A phenylalanine on a helix of the target, an endonuclease, sat between a cluster of isoleucines and a pair of aspartates, offering a nanobody both nonpolar surface and negative charge. All structures and outcomes here were computed, with designs judged by their predicted interfaces rather than by experiment.

Target sequence: MRELPKDFAEEIYIQDYIIKPKYDKVFDLSPAVAHKLIDAGVNTGTGRSSRWFQESLNGLNRGGKDYANIVVDGSVGSGTLNAYAKLQQVRGKVLACQMVIKIVDAKQANHYLSLTNLKEFTPGWISHRIGNVPISKCEDEK

Starting nanobody: DVQLQESGGGLVQAGGSLRLSCAASGSFFLYLVVGWWRQAPGKEREFVARIIAFRPPKLADSVKGRFTISIDSAENTLALQMNRLKPEDTAVYYCFASRKTTYWGQGTQVTVSS

Backbone model:
């Protein structure tokens, strides 16, 4: 039983929200960051979730000193994955995970606040979608 | 490698309840999919319930409304609450956790008598 069972691997949910956006590859580096991106992707679109991830990586490289900026295109590829791996090397796995989750939460909250024609839903989104992956989960990855 | 250990199985009368537990040697949070399968004598293993990335669970149609699945993060246990049990629920129940590789527990017997 070395592979994901067929009925899970063929689920449209897994394909659309995990495999296609390559969040399974993010999972290999940090389960907690991947959980956050999957949840945000389900709620706001995987393109947006991926852009927030990429923006966090560019924001955390100390102006390019630690690793070069990546293209913020909403498509997680080897460039994005390598940048996160380098952040892990520079800051350690736990801190890299915690900083990225904090930034994605902040961008997601700002996104909800920007939706002026859907204001009646904002309290529910903030209460249920922000902080839903506690940064303490990063410590499980040690 | 994770080691999974099920508990809570046993003999129960039809209409009764059991709560299965699965303990893991590492955090369930490290796995993309966690859940339960079951295998009745002479039958293929069948899906019971799963949680993907700690999102709302999915249950098999045959147990929907009767079973619930949950993770207790503080205790690091995966639970299957089984209510209104029927003789056709009789099976060995297996806990699983999956990332790239799927790990299975050794199983716990549930027997529902009429």
């Amino acid at each position: 039983m070395r592979e994901l069972p067929k009925d899970f691997a063929e689920e449209i949910y897994i394909q659309d929200y995990i495999i296609k956006p390559k969040y399974d590859k993010v999972f290999d580096l940090s389960p907690a960051v991947a959980h956050k991106l999957i949840d945000a992707g389900v709620n706001t679109g995987t393109g947006r979730s991926s852009r927030w991830f990429q923006e966090s990586l560019n924001g955390l490289n100390r102006g390019g000193k630690d690793y070069a900026n990546i293209v913020v295109d909403g498509s997680v590829g080897s460039g994005t994955l390598n940048a996160y791996a380098k952040l892990q090397q520079v800051r350690g796995k736990v801190l890299a995970c915690q900083m990225v989750i904090k930034i994605v939460d902040a961008k997601q909250a700002n996104h909800y606040l920007s939706l002026t024609n859907l204001k009646e839903f904002t309290p529910g989104w903030i209460s249920h979608r922000i902080g839903n992956v506690p940064i303490s989960k990063c410590e499980d990855e040690k | 490698d994770v080691q999974l250990q099920e508990s809570g199985g046993g003999l129960v009368q039809a209409g009764g309840s059991l709560r299965l537990s699965c303990a893991a040697s590492g955090s369930f949070f490290l796995y993309l999919v966690v859940g339960w399968w079951r295998q009745a004598p002479g039958k293929e293993r069948e899906f019971v319930a799963r949680i993907i990335a700690f999102r709302p669970p999915k249950l098999a149609d045959s147990v929907k409304g009767r079973f619930t699945i949950s993770i207790d993060s503080a205790e690091n246990t995966l639970a299957l609450q089984m209510n209104r049990l029927k003789p056709e629920d009789t099976a060995v129940y297996y806990c699983f956790a999956s990332r790239k590789t799927t790990y299975w527990g050794q199983g716990t017997q549930v027997t529902v008598s009429s």

Numbering runs sequentially along each chain, not by an antibody scheme. Mutated residues belong to the nanobody, and the residues they contact belong to the target. The parent is the best design so far.

## Round 1: Positions 32 and 54

Leu32 to Trp replaced a CDR1 residue lying against the target's Ile18 and Phe27, and Phe54 to Ala removed a CDR2 ring from His35. The predicted effect was strongly negative. No reliable pose emerged, leaving the cause unclear.

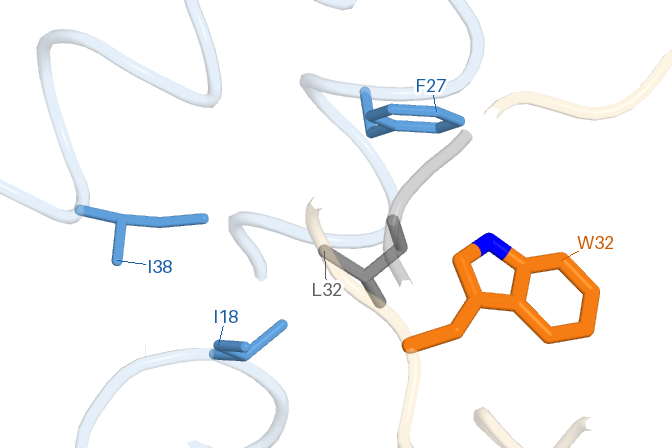
Leu32 to Trp near target Ile18, Phe27 and Ile38, with the old side chain gray, the new one orange and the target blue. In every panel, a dashed line is a polar contact in that particular model; the text follows the consensus of the predictions, so the two can differ.

## Round 2: Three aromatics

Phe29 to Trp enlarged a ring touching Ala32, His35, Val133 and Lys137. Leu32 to Tyr altered the Ile18 and Phe27 contact, and in CDR3, Lys100 to Tyr removed a salt bridge to Asp28. The design ranked far lower, again without a dependable structure to interpret.

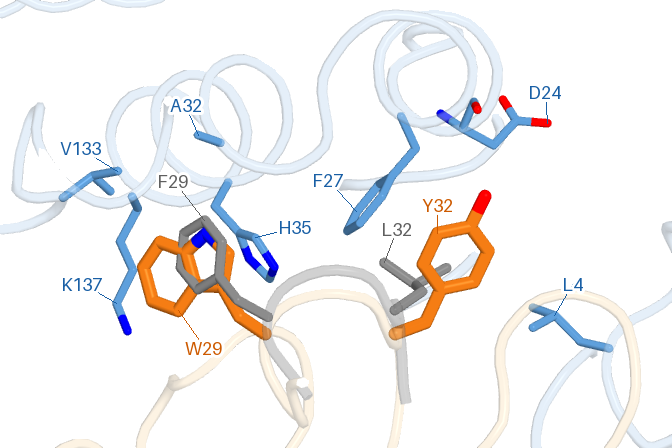
Phe29 to Trp and Leu32 to Tyr, with target Phe27, His35 and Lys137.

## Round 3: Neighbors in CDR2

Ala53 to Val, at a residue touching Ile38 and hydrogen-bonded through its backbone to His35, accompanied Phe54 to Ala, also beside His35. The pair outperformed in silico and became the parent. Val53 covered His35 and Ile38, its backbone now bonding to Tyr13, while Ala54 met Ile38 and Asp39. Redistributing bulk may have seated the loop better.

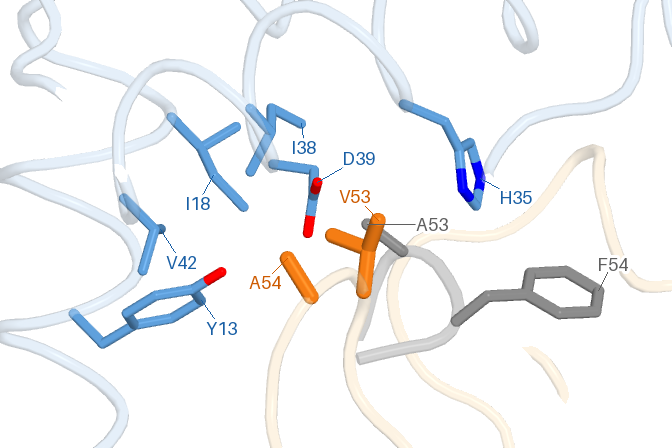
Ala53 to Val and Phe54 to Ala, with target Tyr13, His35, Ile38 and Asp39.

## Round 4: Positions 32, 96 and 99

Leu32 to Tyr, beside Ile18 and Phe27, came with Phe96 to Trp, beside Leu4, and Arg99 to Leu, replacing a partner of Phe27 and Asp28. The change was computed to be very unfavorable. Tyr32 added Asp24 and Trp96 kept Leu4, but Leu99 made no lasting contact. Losing arginine's reach and charge plausibly contributed.

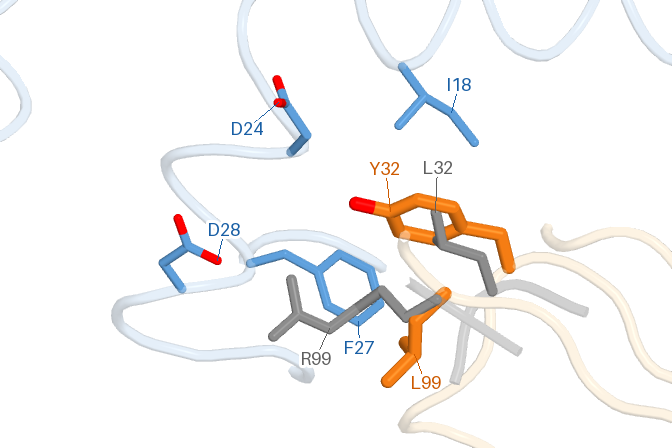
Leu32 to Tyr and Arg99 to Leu, with target Ile18, Asp24, Phe27 and Asp28.

## Round 5: Positions 52 and 100

Ile52 to Leu reshaped a CDR2 contact with Tyr13 and Ile14, while Lys100 to Tyr gave up the Asp28 salt bridge. This design ranked far below the parent. Leu52 retained only Tyr13, and Tyr100 hydrogen-bonded to Asp28. Thinner packing or the lost charge pair could have been responsible.

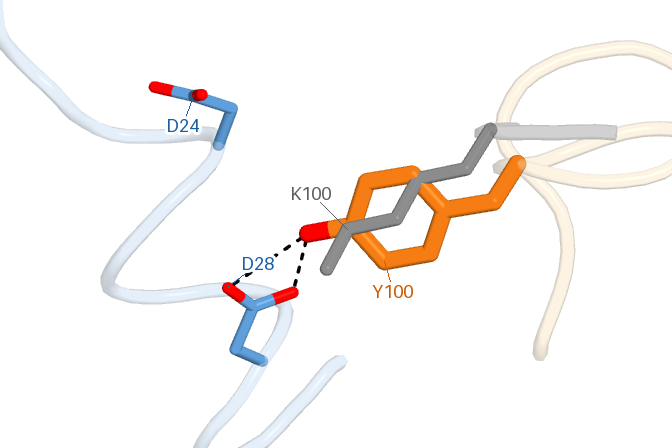
Lys100 to Tyr, with target Asp24 and Asp28.

## Round 6: Positions 33 and 52

Val33 to Met lengthened a CDR1 residue with no stable contact, and Ile52 to Leu was retried against Tyr13 and Ile14. The predicted effect was positive, and both were kept. Met33 reached Leu4 and Lys6, probably filling a gap that valine could not. Leu52 held both partners this time, so leucine itself was tolerable.

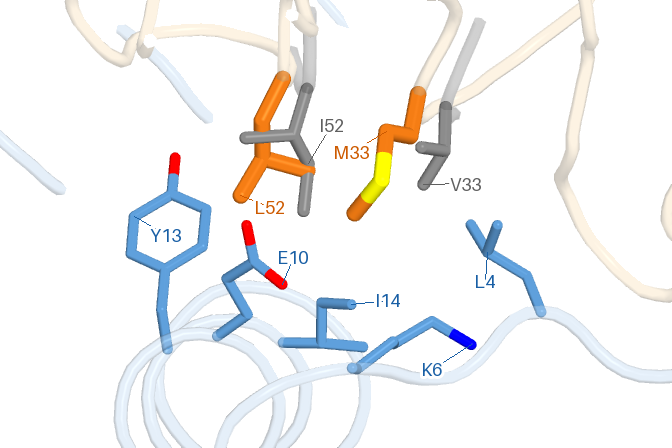
Ile52 to Leu and Val33 to Met, with target Leu4, Lys6, Tyr13 and Ile14.

## Round 7: Positions 30, 32 and 55

The mutations were Leu30 to Asn at Pro31, Leu32 to Trp at Ile18 and Phe27, and Arg55 to Met at Tyr13. Together they ranked higher and were carried forward. Asn30 only grazed the target and Met55 stayed on Tyr13, while Trp32 spanned Ile14, Ile18, Ile19, Asp24 and Phe27. A broad indole likely suited this largely nonpolar patch, although round 1 suggested that it needed the right surroundings.

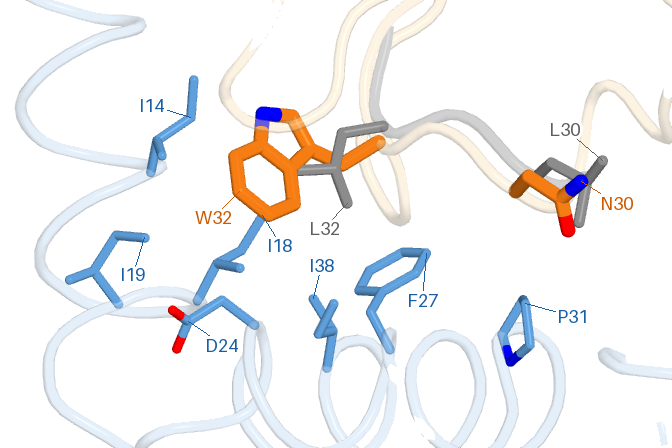
Leu32 to Trp and Leu30 to Asn, with target Ile14, Ile18, Ile19, Phe27 and Pro31.

## Round 8: Exchanging rings

Phe29 to Trp, at the patch around His35, was combined with Tyr31 to Phe, brushing Phe27 and His35, and Phe96 to Tyr, on Leu4. The predicted effect was neutral, and the parent stayed. Trp29 traded Ala32 for Pro134 and kept the backbone hydrogen bond to His35. The other rings kept their partners, suggesting latitude among aromatics.

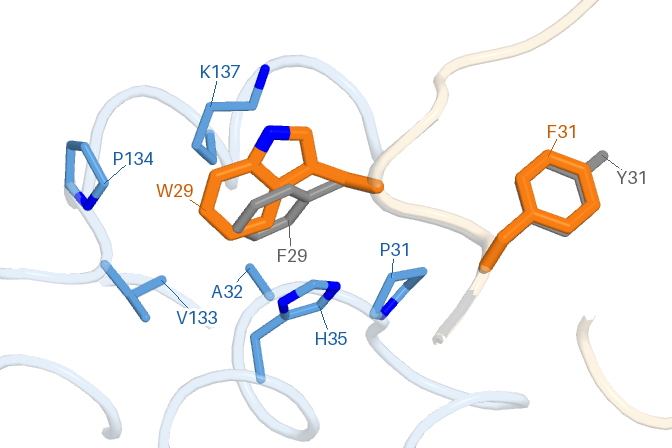
Phe29 to Trp and Tyr31 to Phe, with target His35, Val133, Pro134 and Lys137.

## Round 9: Positions 32 and 55

Trp32 to Leu shrank the residue covering the isoleucine cluster and Phe27, and Met55 to Ile branched the one on Tyr13. The pair underperformed heavily in silico. Ile55 still met Tyr13, but Leu32 held only Phe27, making lost coverage the likelier cause.

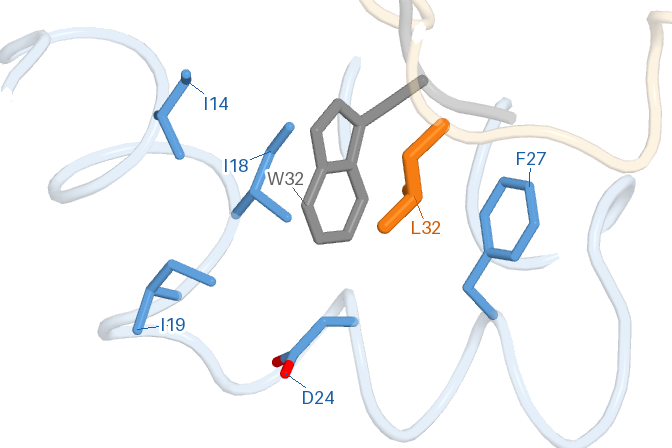
Trp32 to Leu, with target Ile14, Ile18, Ile19, Asp24 and Phe27.

## Round 10: Moving charges

Asn30 to Asp and Tyr31 to Arg charged two peripheral residues near Phe27. Arg99 to Asn shortened a side chain that lay on Phe27 and hydrogen-bonded to its backbone. The result ranked lower. Asp30 touched Pro31, Arg31 remained marginal, and Asn99 scarcely reached Phe27, again hinting that position 99 needed length.

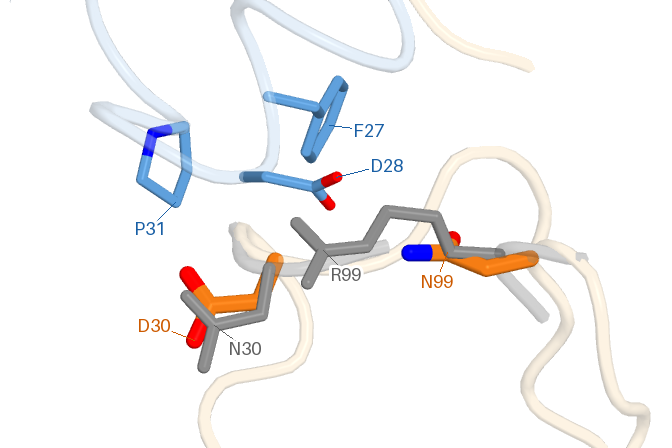
Arg99 to Asn and Asn30 to Asp, with target Phe27, Asp28 and Pro31.

## Round 11: Smaller side chains

Asn30 to Ser trimmed a residue skimming Phe27 and Pro31, and Leu52 to Val shortened one against Glu10, Tyr13 and Ile14. The predicted effect was negative. Ser30 was just as peripheral, whereas Val52 kept only Tyr13 and was probably too short to span this stretch of helix.

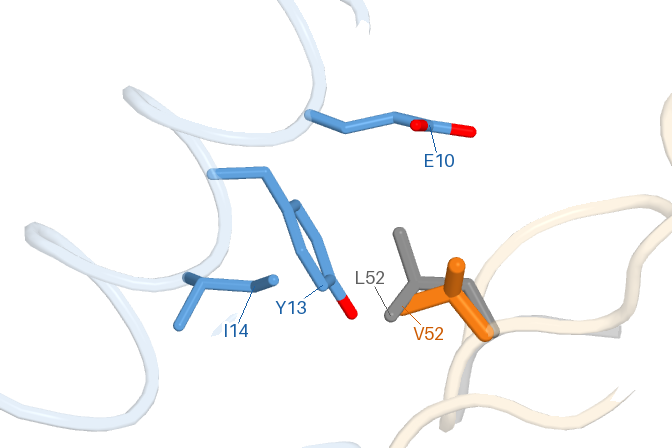
Leu52 to Val, with target Glu10, Tyr13 and Ile14.

## Round 12: Positions 32, 55 and 99

Trp32 to Tyr narrowed the ring on the isoleucines, Met55 to Arg restored a charge beside Tyr13, and Arg99 to Gly removed a side chain from Phe27. The combination was computed to be strongly unfavorable, and the pose shifted. Arg55 kept Tyr13, but Tyr32 lost Ile19 and Asp24, and Gly99 had no persistent partner. Both losses around Phe27 may have mattered.

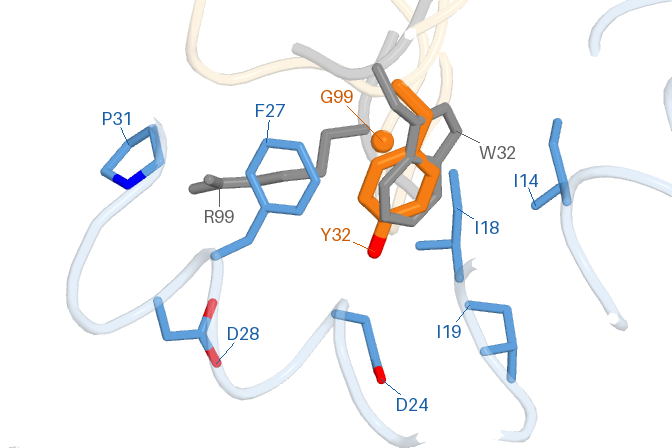
Trp32 to Tyr and Arg99 to Gly, with target Ile19, Asp24, Phe27 and Asp28.

## Round 13: Positions 31, 98 and 100

Tyr31 to Leu and Ser98 to Lys replaced residues that merely brushed the target, the latter at Leu4. Lys100 to Tyr replaced one paired with Asp24 but close to the like-charged Lys25. The design outperformed in silico and became the parent. Leu31 made no firm contact, Lys98 formed a salt bridge with Glu11 and lay along Ile14, and Tyr100 hydrogen-bonded to Asp24. Relocating the positive charge may have relieved repulsion while supplying a new ion pair, which Tyr100 had lacked in earlier rounds.

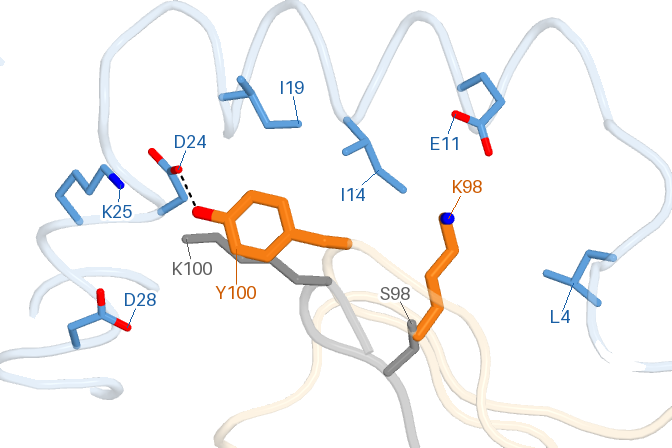
Lys100 to Tyr and Ser98 to Lys, with target Glu11, Ile14, Asp24 and Lys25.

## Round 14: Aromatics in CDR2

Leu52 to Tyr, Val53 to Tyr and Met55 to Trp enlarged residues around Tyr13, with Val53 also touching Ile18, His35 and Ile38. The variant ranked much lower. Trp55 added Val42, but Tyr52 lost Ile14, and Tyr53 lay on His35 and Val133 without the backbone bond to Tyr13. The Lys98 salt bridge also disappeared. The rings were probably too bulky together.

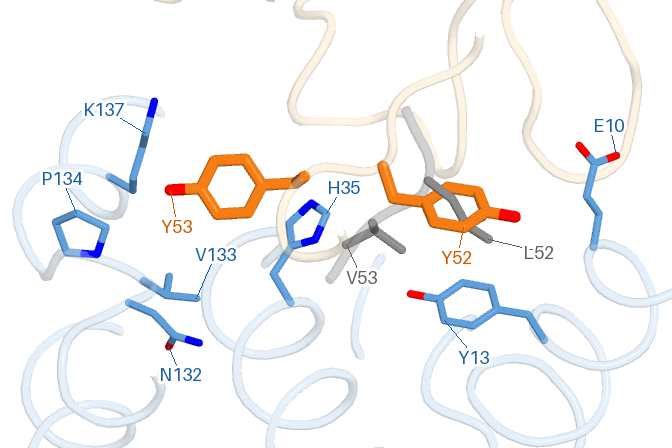
Val53 to Tyr and Leu52 to Tyr, with the old binder overlaid on the new pose, near target Tyr13, His35 and Val133.

## Round 15: Positions 29 and 50

Phe29 to Tyr added a hydroxyl to the ring against Pro31, Ala32, His35 and Lys137, while Arg50 to Leu removed a CDR2 salt bridge to Glu10. The design ranked about level and was not adopted. Tyr29 preserved the ring's contacts and Leu50 rested on Glu10, so that ion pair appeared dispensable.

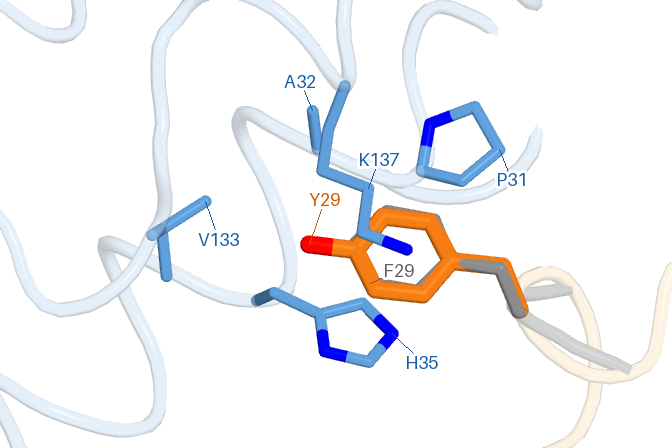
Phe29 to Tyr, with target Pro31, Ala32, His35 and Lys137.

## Round 16: Positions 32 and 100

Trp32 to Tyr again narrowed the ring over the isoleucines, and Tyr100 to Lys gave up a hydrogen bond to Asp24. The pair was computed to be unfavorable. Tyr32 lost Ile19 and Asp24, and Lys100 found no steady partner. Uncovering Asp24 and its neighbors offered a likely explanation.

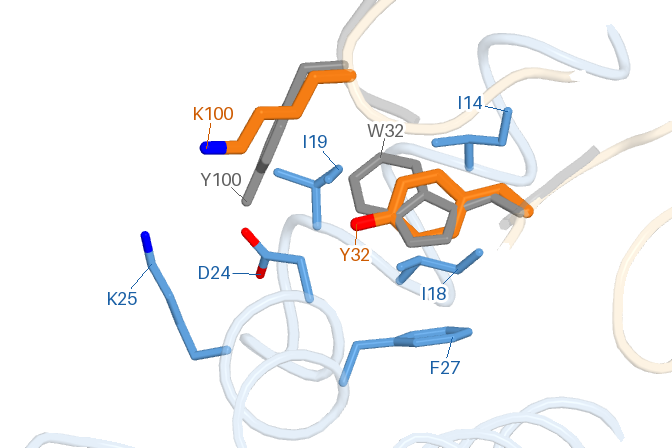
Trp32 to Tyr and Tyr100 to Lys, with target Ile19, Asp24, Lys25 and Phe27.

## Round 17: Neighbors in CDR1

Phe29 to Tyr, beside His35, was paired with Asn30 to Ser, beside Pro31. The predicted effect was negligible, and the parent stood. Both residues kept their contacts, and serine's tolerance here pointed toward Val52 as the liability in round 11.

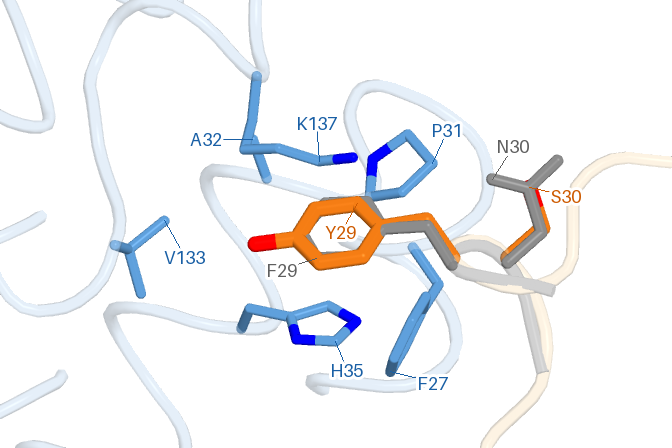
Phe29 to Tyr and Asn30 to Ser, with target Pro31, Ala32, His35 and Lys137.

## What the predictions favor

The best design came from round 13 and included the mutations of rounds 3, 6 and 7. It ranked far above the start, with a confidently predicted interface.

Final nanobody: DVQLQESGGGLVQAGGSLRLSCAASGSFFNLWMVGWWRQAPGKEREFVARILVAMPPKLADSVKGRFTISIDSAENTLALQMNRLKPEDTAVYYCFAKRYTTYWGQGTQVTVSS

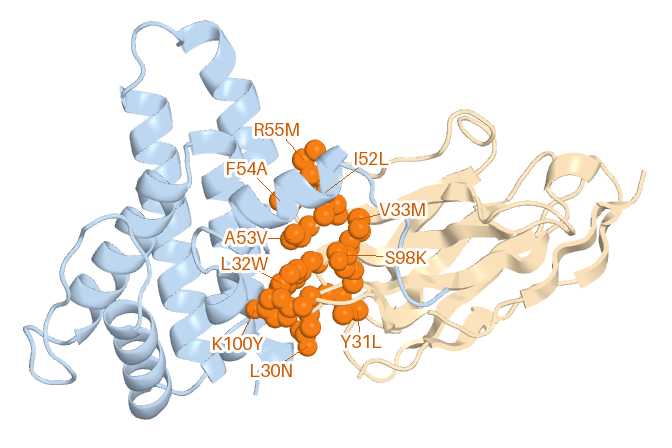
The final complex, with the target pale blue, the nanobody pale orange and side chains that differ from the start as orange spheres.

The predictions favored a nonpolar core: Trp32 across the target's isoleucines and Phe27, Leu52 and Met55 on Tyr13, compact Val53 and Ala54 by Ile38, and an aromatic at position 29 against His35. Met33 supplied reach, ending on Glu10. Around this core, the acidic rim suited Lys98 at Glu11, Arg99 at Asp28 and Tyr100 at Asp24, while positions 30 and 50 allowed some variation.

Once Trp32 was established, the predictions disfavored designs that shrank it. They also disfavored those that shortened Leu52, replaced Arg99 with shorter neutral residues or crowded CDR2 with rings. Because mutations came in groups, these preferences remain inferences, and Trp32, Leu52 and Tyr100 each appeared in a lower-ranked design before being kept in another.